How does a binder grip a surface where greasy side chains, exposed backbone and negative charges sit side by side? That is the problem posed by this site on a bacterial HicB-like antitoxin domain-containing protein. Its strands present a phenylalanine, a histidine and a glycine, a neighbouring helix adds more nonpolar surface, and acidic residues lie around them.

The target sequence is: MPHYIAIVHKDDSSAYGISFPDLPGCFSAADGEGEILPNAMEALELYFEDVSDHPAPKGIEEVRAMPQIAADLTSGAYLIAVPYRFNGGKSQRVNITLPKGLLRLIDEEAARRKMTRSAFIGQAAEREVLE

The starting binder is a nanobody of 119 residues: QVQLQESGGGLVQPGGSLRLSCAASGFTFSKDIMSWVRQAPGEGREWVSTIFWSGSFIYYADSVKGRFTIARDNVKNTLYLLMDSLKSDDTAVYYCARTKGFNLAGEYWGQGTQVTVSS

A model of the two together, with the target as the first chain:
């Protein structure tokens, strides 16, 4: 499973900002730490939805050595490895019907974890399917 | 309750300039990453530019680099795109977008502002 390196920026009162040095135009953000990885994974899925070629990801040491990234790291940014499940396919828009009470519980739990509805549902389904 | 209202579009000749504005409300604008995205008729959405909360990190698509300038005013909660040296290929509806959990495919967009470059 390939991993793309992302750089995470945070100032005192800002959101978390997420960018991918390998992928021009691929950005994400999070309000809390728990949302960083799920939101970054969703950003990769959406980024590759319309792209036929997938650039080979740089390794973490190669990214760390990039001059712009090295400067950002000195200023308190940090790197994460974000998995991209190519064989799991691209994200698709689907329509589903759920009981209102369950949907409310899903939204409350997703908000508590600082995740989107789609990210929470997908994570829960993946856990159940890959047991 | 996030609201984004784009303005400043219009009809312009090749080589001309326009300044787009985006008024933002319903979130803490000064804490967020903002982007401009455009969509030409019959095309998918194309990322144009992204600016981080303090303006310290700014990114442009190769197709607009050197011609467009993104800026923000965190006091007025307003995002700007100054477009110079406009070409017919820049004809599109331009949207500002909040980058929280967001990529090119979805998220909060305003209704957009039409930019038309024709001779």

Numbering runs sequentially along each chain and follows no antibody scheme. All structures and outcomes here are computed predictions, untested by experiment.

At the start, the binder's Trp47, Thr50, Phe52, Tyr59 and Thr99 gather around target Phe27. Of its three binding loops, CDR1 pairs its backbone with target Ala15, CDR2 covers target His9 and Gly17, and CDR3 reaches the helix carrying target Leu46. Each round applies one or more swaps to the binder that is the running best.

Round 1 tries W53Y/A105K. Trp53, in CDR2, lies across target residues 9 to 11 and 14 to 17 and hydrogen bonds to Asp11 there, while Ala105, in CDR3, grazes target Leu46. With this pair, the binder is expected to bind about as tightly, so the starting design stays. Tyr53 touches only target Asp11 and Ala15, and the CDR1 backbone bond disappears, but Lys105 forms a salt bridge with target Asp50. The gain may offset the losses.

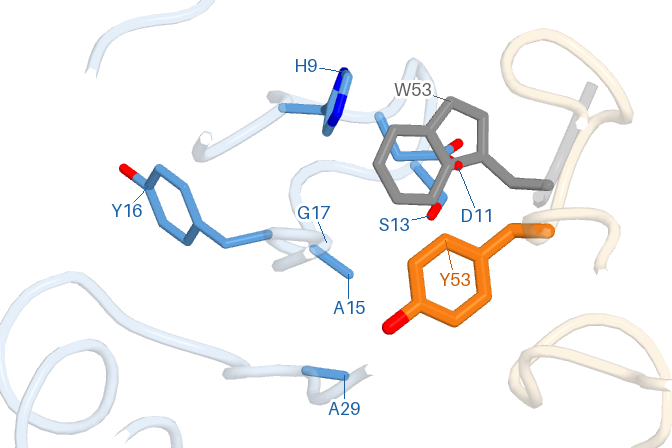
W53Y near target His9, Asp11 and Ala15, with the old side chain gray, the new one orange and target residues blue. Throughout, dashed lines are the polar contacts of just the one model drawn; some don't hold up in repeat predictions, and the text doesn't count them.

Round 2 makes T99N/G101A in CDR3. Thr99 rests on target Phe27 and Ser28, and Gly101 shares a backbone hydrogen bond with target Ala29. Once these swaps are made, the binder is predicted to bind much as before, and they are not kept. Asn99 only skims the strand and Ala101 has no lasting contact, while binder Phe102 settles against target Phe27, perhaps in compensation.

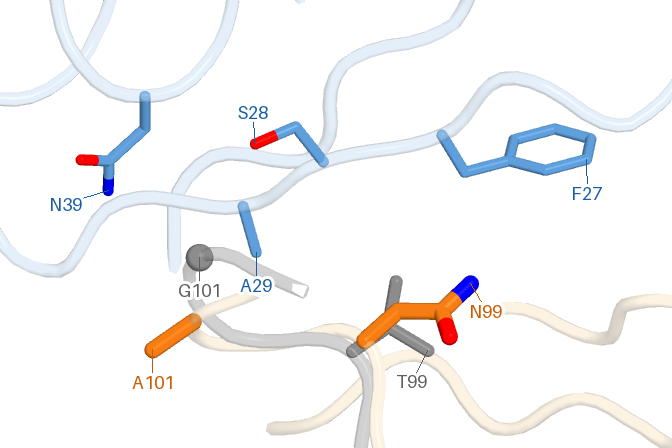
T99N/G101A beside target Phe27, Ser28 and Ala29.

Round 3 tries F57Y in CDR2, where Phe57 lies against target His9 and Asp72. Placed in the running best, this swap shifts predicted binding favorably, and it is carried forward. Tyr57 keeps both contacts and adds a hydrogen bond to target Asp72. The likely benefit is that a hydroxyl reaches the carboxylate at no cost to the ring's packing.

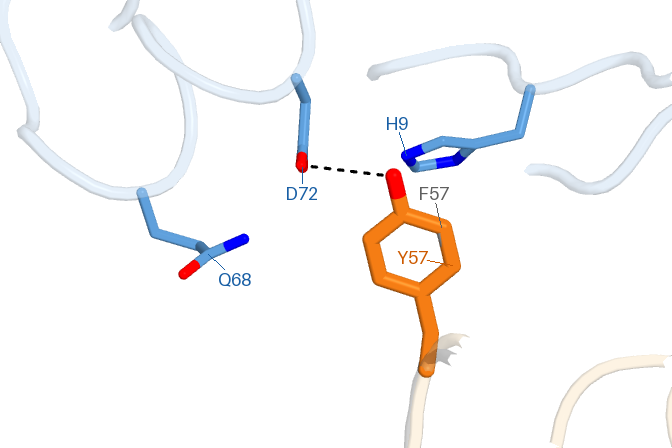
F57Y with target His9, Gln68 and Asp72.

Round 4 makes S56R/I58A, at two CDR2 positions with no stable hold on the target. What the pair produces is weaker predicted binding, and it is dropped. Arg56 forms a salt bridge with target Asp11 and two hydrogen bonds appear nearby, yet binder Lys31 loses its contacts with target Ser13, Ser14 and Ala15. Ala58 stays out of contact. The new bonds may displace CDR1, or the isoleucine may have braced CDR2.

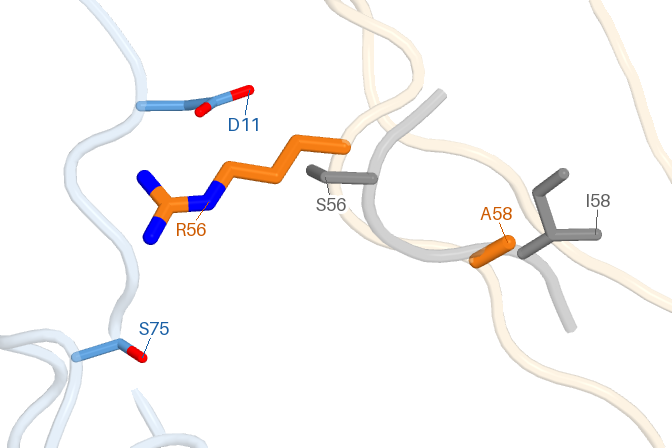
S56R/I58A with target Asp11 and Ser75.

Round 5 tries F52Q/F102Y. Phe52, in CDR2, spans target His9, Gly17 and Phe27, while Phe102, in CDR3, only brushes that phenylalanine. With both swaps, the binder is expected to bind far less tightly, and neither is kept. The variant cannot be placed reliably on the target. Loss of the well-packed ring is the natural suspect, though this round cannot separate the two changes.

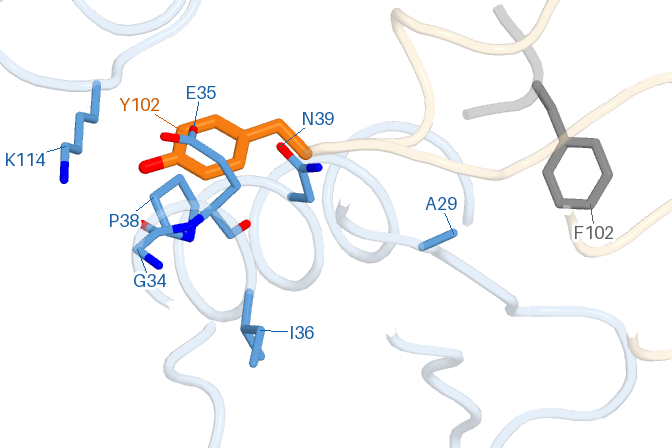
F102Y, with the variant laid onto the earlier design's pose, near target Ala29, Pro38 and Asn39.

Round 6 makes Y57F/T99Y. Tyr57 touches target His9 and bonds to target Asp72, and Thr99 sits on target Phe27 and Ser28. Once both are changed, the modelled binder holds the target more loosely, so the running best stands. Phe57 lacks the hydrogen bond, Tyr99 touches only target Phe27, and binder Lys31 leaves target Ser14. Undoing round 3 could account for the decline without any harm from Tyr99.

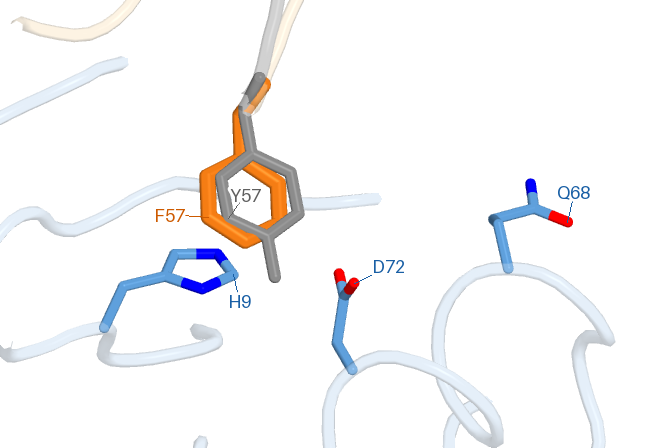
Y57F with target His9, Gln68 and Asp72.

Round 7 tries L104P in CDR3, where Leu104 makes glancing contact with target Glu42. Placed in the running best, it leaves predicted binding about where it was and is set aside. Pro104 just reaches target Leu46, so one marginal contact seems to replace another.

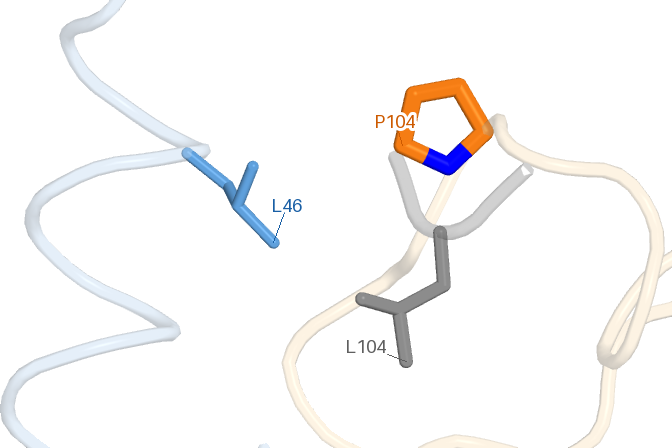
L104P near target Leu46, with the old binder laid onto the new pose.

Round 8 makes F52Q alone, removing the ring that meets target His9, Gly17 and Phe27. What it produces is much weaker predicted binding, and Phe52 stays. No dependable binding geometry emerges. This swap is therefore enough to cause a loss like that of round 5, probably because a flexible, polar amide cannot replace a broad nonpolar face.

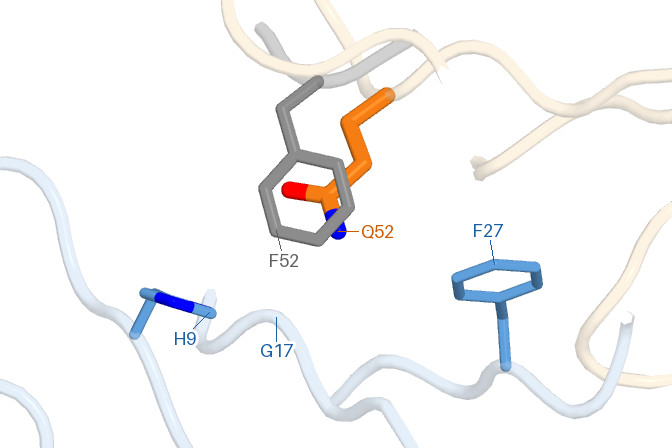
F52Q among target His9, Gly17 and Phe27.

Round 9 tries F52I/Y57F/R98N. Phe52 and Tyr57 share target His9 alongside their other contacts, and Arg98, in CDR3, grazes target Asp31. With these three swaps, the binder is expected to bind far less tightly, and they are discarded. Its position on the target is uncertain. The result fits a need for an aromatic ring at 52, but the other swaps may contribute.

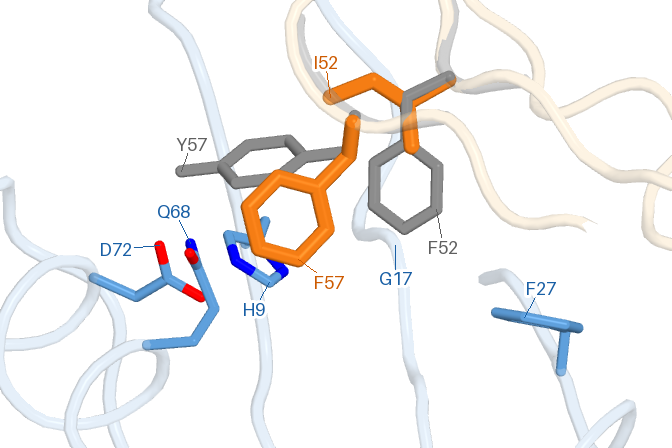
F52I and Y57F, with the variant laid onto the earlier design's pose, near target His9, Gly17, Phe27 and Asp72.

Round 10 makes T50R in CDR2, where Thr50 sits against target Phe27. Once arginine is in place, the binder is predicted to bind far more loosely, so threonine remains. There is no trustworthy pose to inspect, but a long, charged side chain probably cannot fit among the rings around target Phe27.

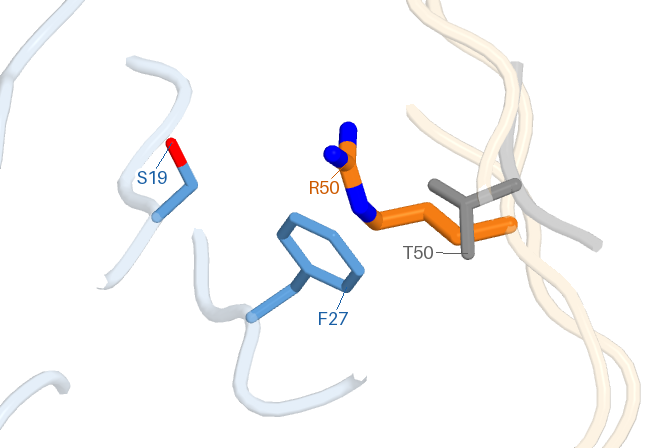
T50R beside target Ser19 and Phe27.

Round 11 tries I33T/W53L/K100T. Ile33, in CDR1, covers target Gly17, Trp53 touches target His9, Asp11, Ser14 and Gly17, and Lys100, in CDR3, now skims target Ser28 and Ala29. Placed in the running best, the trio shifts predicted binding sharply for the worse and is rejected. The complex has no well-defined arrangement. Shrinking two side chains over target Gly17 may leave a gap, since glycine has no side chain to fill it.

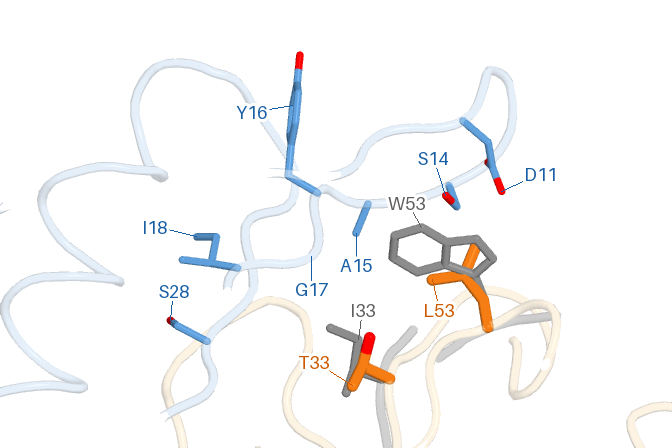
I33T and W53L near target Asp11, Ser14, Ala15 and Gly17.

Round 12 makes I33L/W53Y/Y59L. Ile33 and Trp53 meet at target Gly17, and Tyr59, in CDR2, leans on target Phe27. What this set produces is much weaker computed binding, and it is not kept. Leu59 still touches target Phe27, Tyr53 bonds to the backbone of target Tyr16, and some contacts form elsewhere. However, Leu33 hardly reaches the target, and binder Lys31 lets go of target residues 13 to 15. Since W53Y is tolerated in round 1, albeit with another partner, suspicion leans toward the leucines.

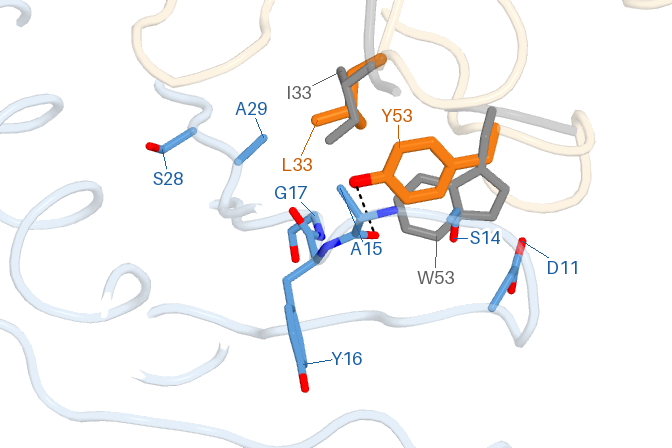
I33L and W53Y near target Ala15, Tyr16, Gly17 and Ser28.

Round 13 tries Y57L/Y59I/N103H. Tyr57 contacts target His9 and Asp72, Tyr59 target Phe27, and Asn103, in CDR3, target Leu46. With these swaps, the binder is expected to bind far less tightly, and the running best is unchanged. No reliable placement is found. Branched side chains may be poor substitutes for two flat rings, although the histidine could also matter.

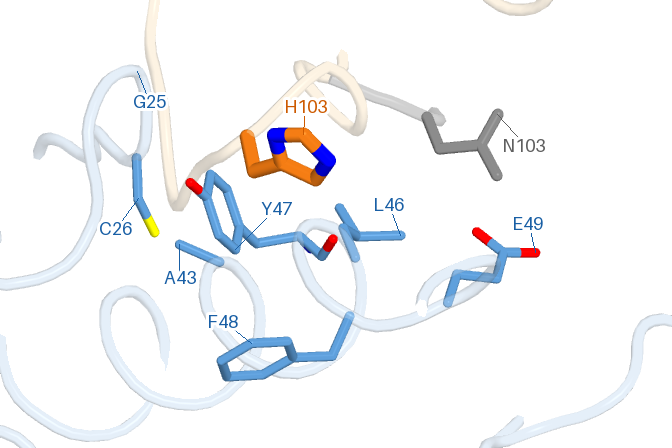
N103H, with the variant laid onto the earlier design's pose, near target Ala43, Leu46 and Tyr47.

Round 14 makes W53L/Y59V/G101L. Trp53 covers the target loop around Asp11, Tyr59 touches target Phe27, and Gly101 has no persistent contact at this stage. Once all three are replaced, the binder is predicted to bind far more loosely, and the variant is dropped. Its contacts cannot be assigned with confidence. Lost aromatic surface is one plausible cause, and lost glycine flexibility is another.

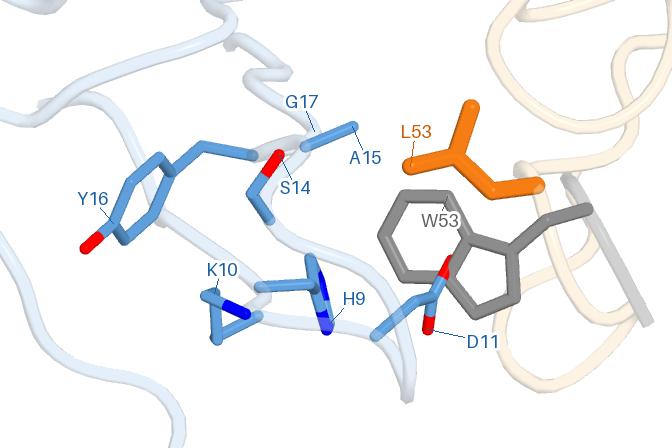
W53L with target His9, Asp11, Ser14 and Gly17.

Round 15 tries T99Q/F102K/L104P in CDR3. Thr99 rests on target Phe27 and Ser28, while Phe102 and Leu104 only brush target Phe27 and Glu42, respectively. Placed in the running best, the trio shifts predicted binding favorably and is carried forward. Gln99 hydrogen bonds to the backbone of target Phe27, Lys102 lies against target Glu42, and Pro104 nestles among target Cys26, Ala43, Leu46 and Tyr47. The backbone of binder Gly101 also bonds to target Ser28. L104P alone changes little in round 7, so its neighbours may reshape the loop and bring the proline onto this nonpolar patch.

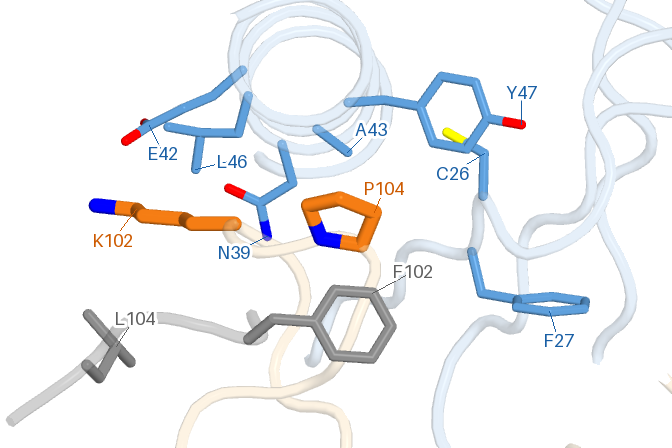
F102K and L104P near target Cys26, Glu42, Leu46 and Tyr47, with the old binder laid onto the new pose.

Round 16 makes S56R/A105L, where neither Ser56 nor Ala105 now keeps contact with the target. What the pair produces is tighter predicted binding, and it joins the running best. Arg56 lightly touches target Asp11, and Leu105 target Gly25. Such faint contacts do not explain the gain. S56R also appears in round 4, so its partner swap or the surrounding design probably matters.

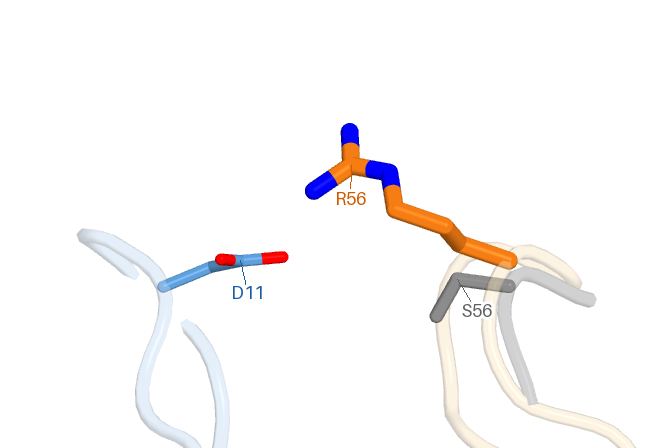
S56R near target Asp11.

Round 17 tries D32A/I33L in CDR1. Asp32 grazes target Ala15, and Ile33 covers target Gly17. With both swaps, the binder is expected to bind far less tightly, and they are rejected. Ala32 has no regular contact, and Leu33 merely skims target Ser28. Binder Lys31 loses target Ser14 and Ala15, and Trp53 loses target His9, though Tyr59 gains a hydrogen bond to that histidine. As in round 12, moving the branch point at 33 may unseat CDR1, but I33L is never tested alone.

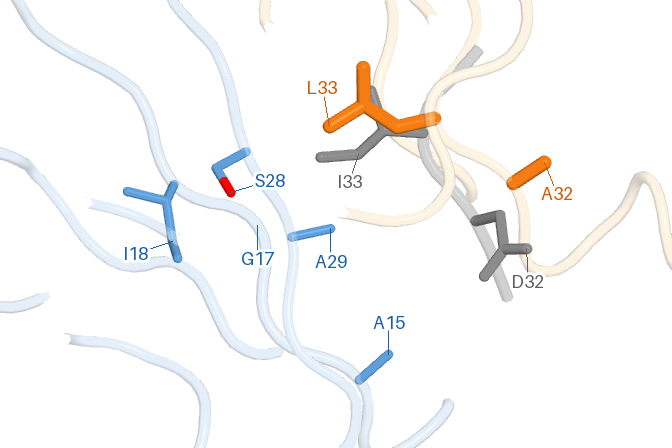
D32A/I33L near target Ala15, Gly17 and Ser28.

The overall best is the design from round 16, which carries S56R/F57Y/T99Q/F102K/L104P/A105L. It is predicted to bind far better than the start, and its interface is modelled with confidence.

Its sequence is: QVQLQESGGGLVQPGGSLRLSCAASGFTFSKDIMSWVRQAPGEGREWVSTIFWSGRYIYYADSVKGRFTIARDNVKNTLYLLMDSLKSDDTAVYYCARQKGKNPLGEYWGQGTQVTVSS

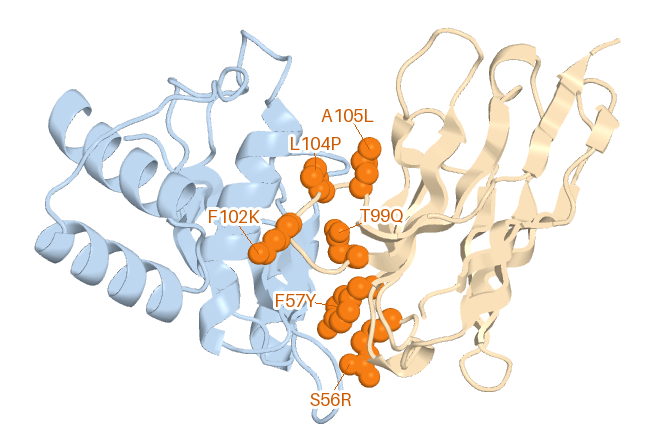
The whole final complex, with the target pale blue, the binder pale orange and side chains that differ from the start as orange spheres.

What, then, does this target want? The predictions favor a largely aromatic surface over target His9, Gly17 and Phe27. The clearest evidence is for phenylalanine at binder position 52 and a compact residue such as threonine at 50, since a single swap at either is very costly. Ile33, Trp53 and Tyr59 look worth keeping, though they are changed only in combinations, and the framework's Trp47 contributes packing but is untested. Tyrosine is favored over phenylalanine at 57, although its hydrogen bond to target Asp72 does not persist in the final model.

Around that core, the predictions favor Gln99, Lys102 and Pro104 as a group, with the proline on the target's nonpolar helix face, and Arg56 with Leu105 as a pair. The backbones of binder Lys31 and Gly101 bond to target Ala15 and Ser28, and Lys100 pairs with target Asp31. The changes to avoid are a long, charged residue at 50, loss of the ring at 52, trading several CDR2 rings for aliphatic side chains, and probably leucine at 33.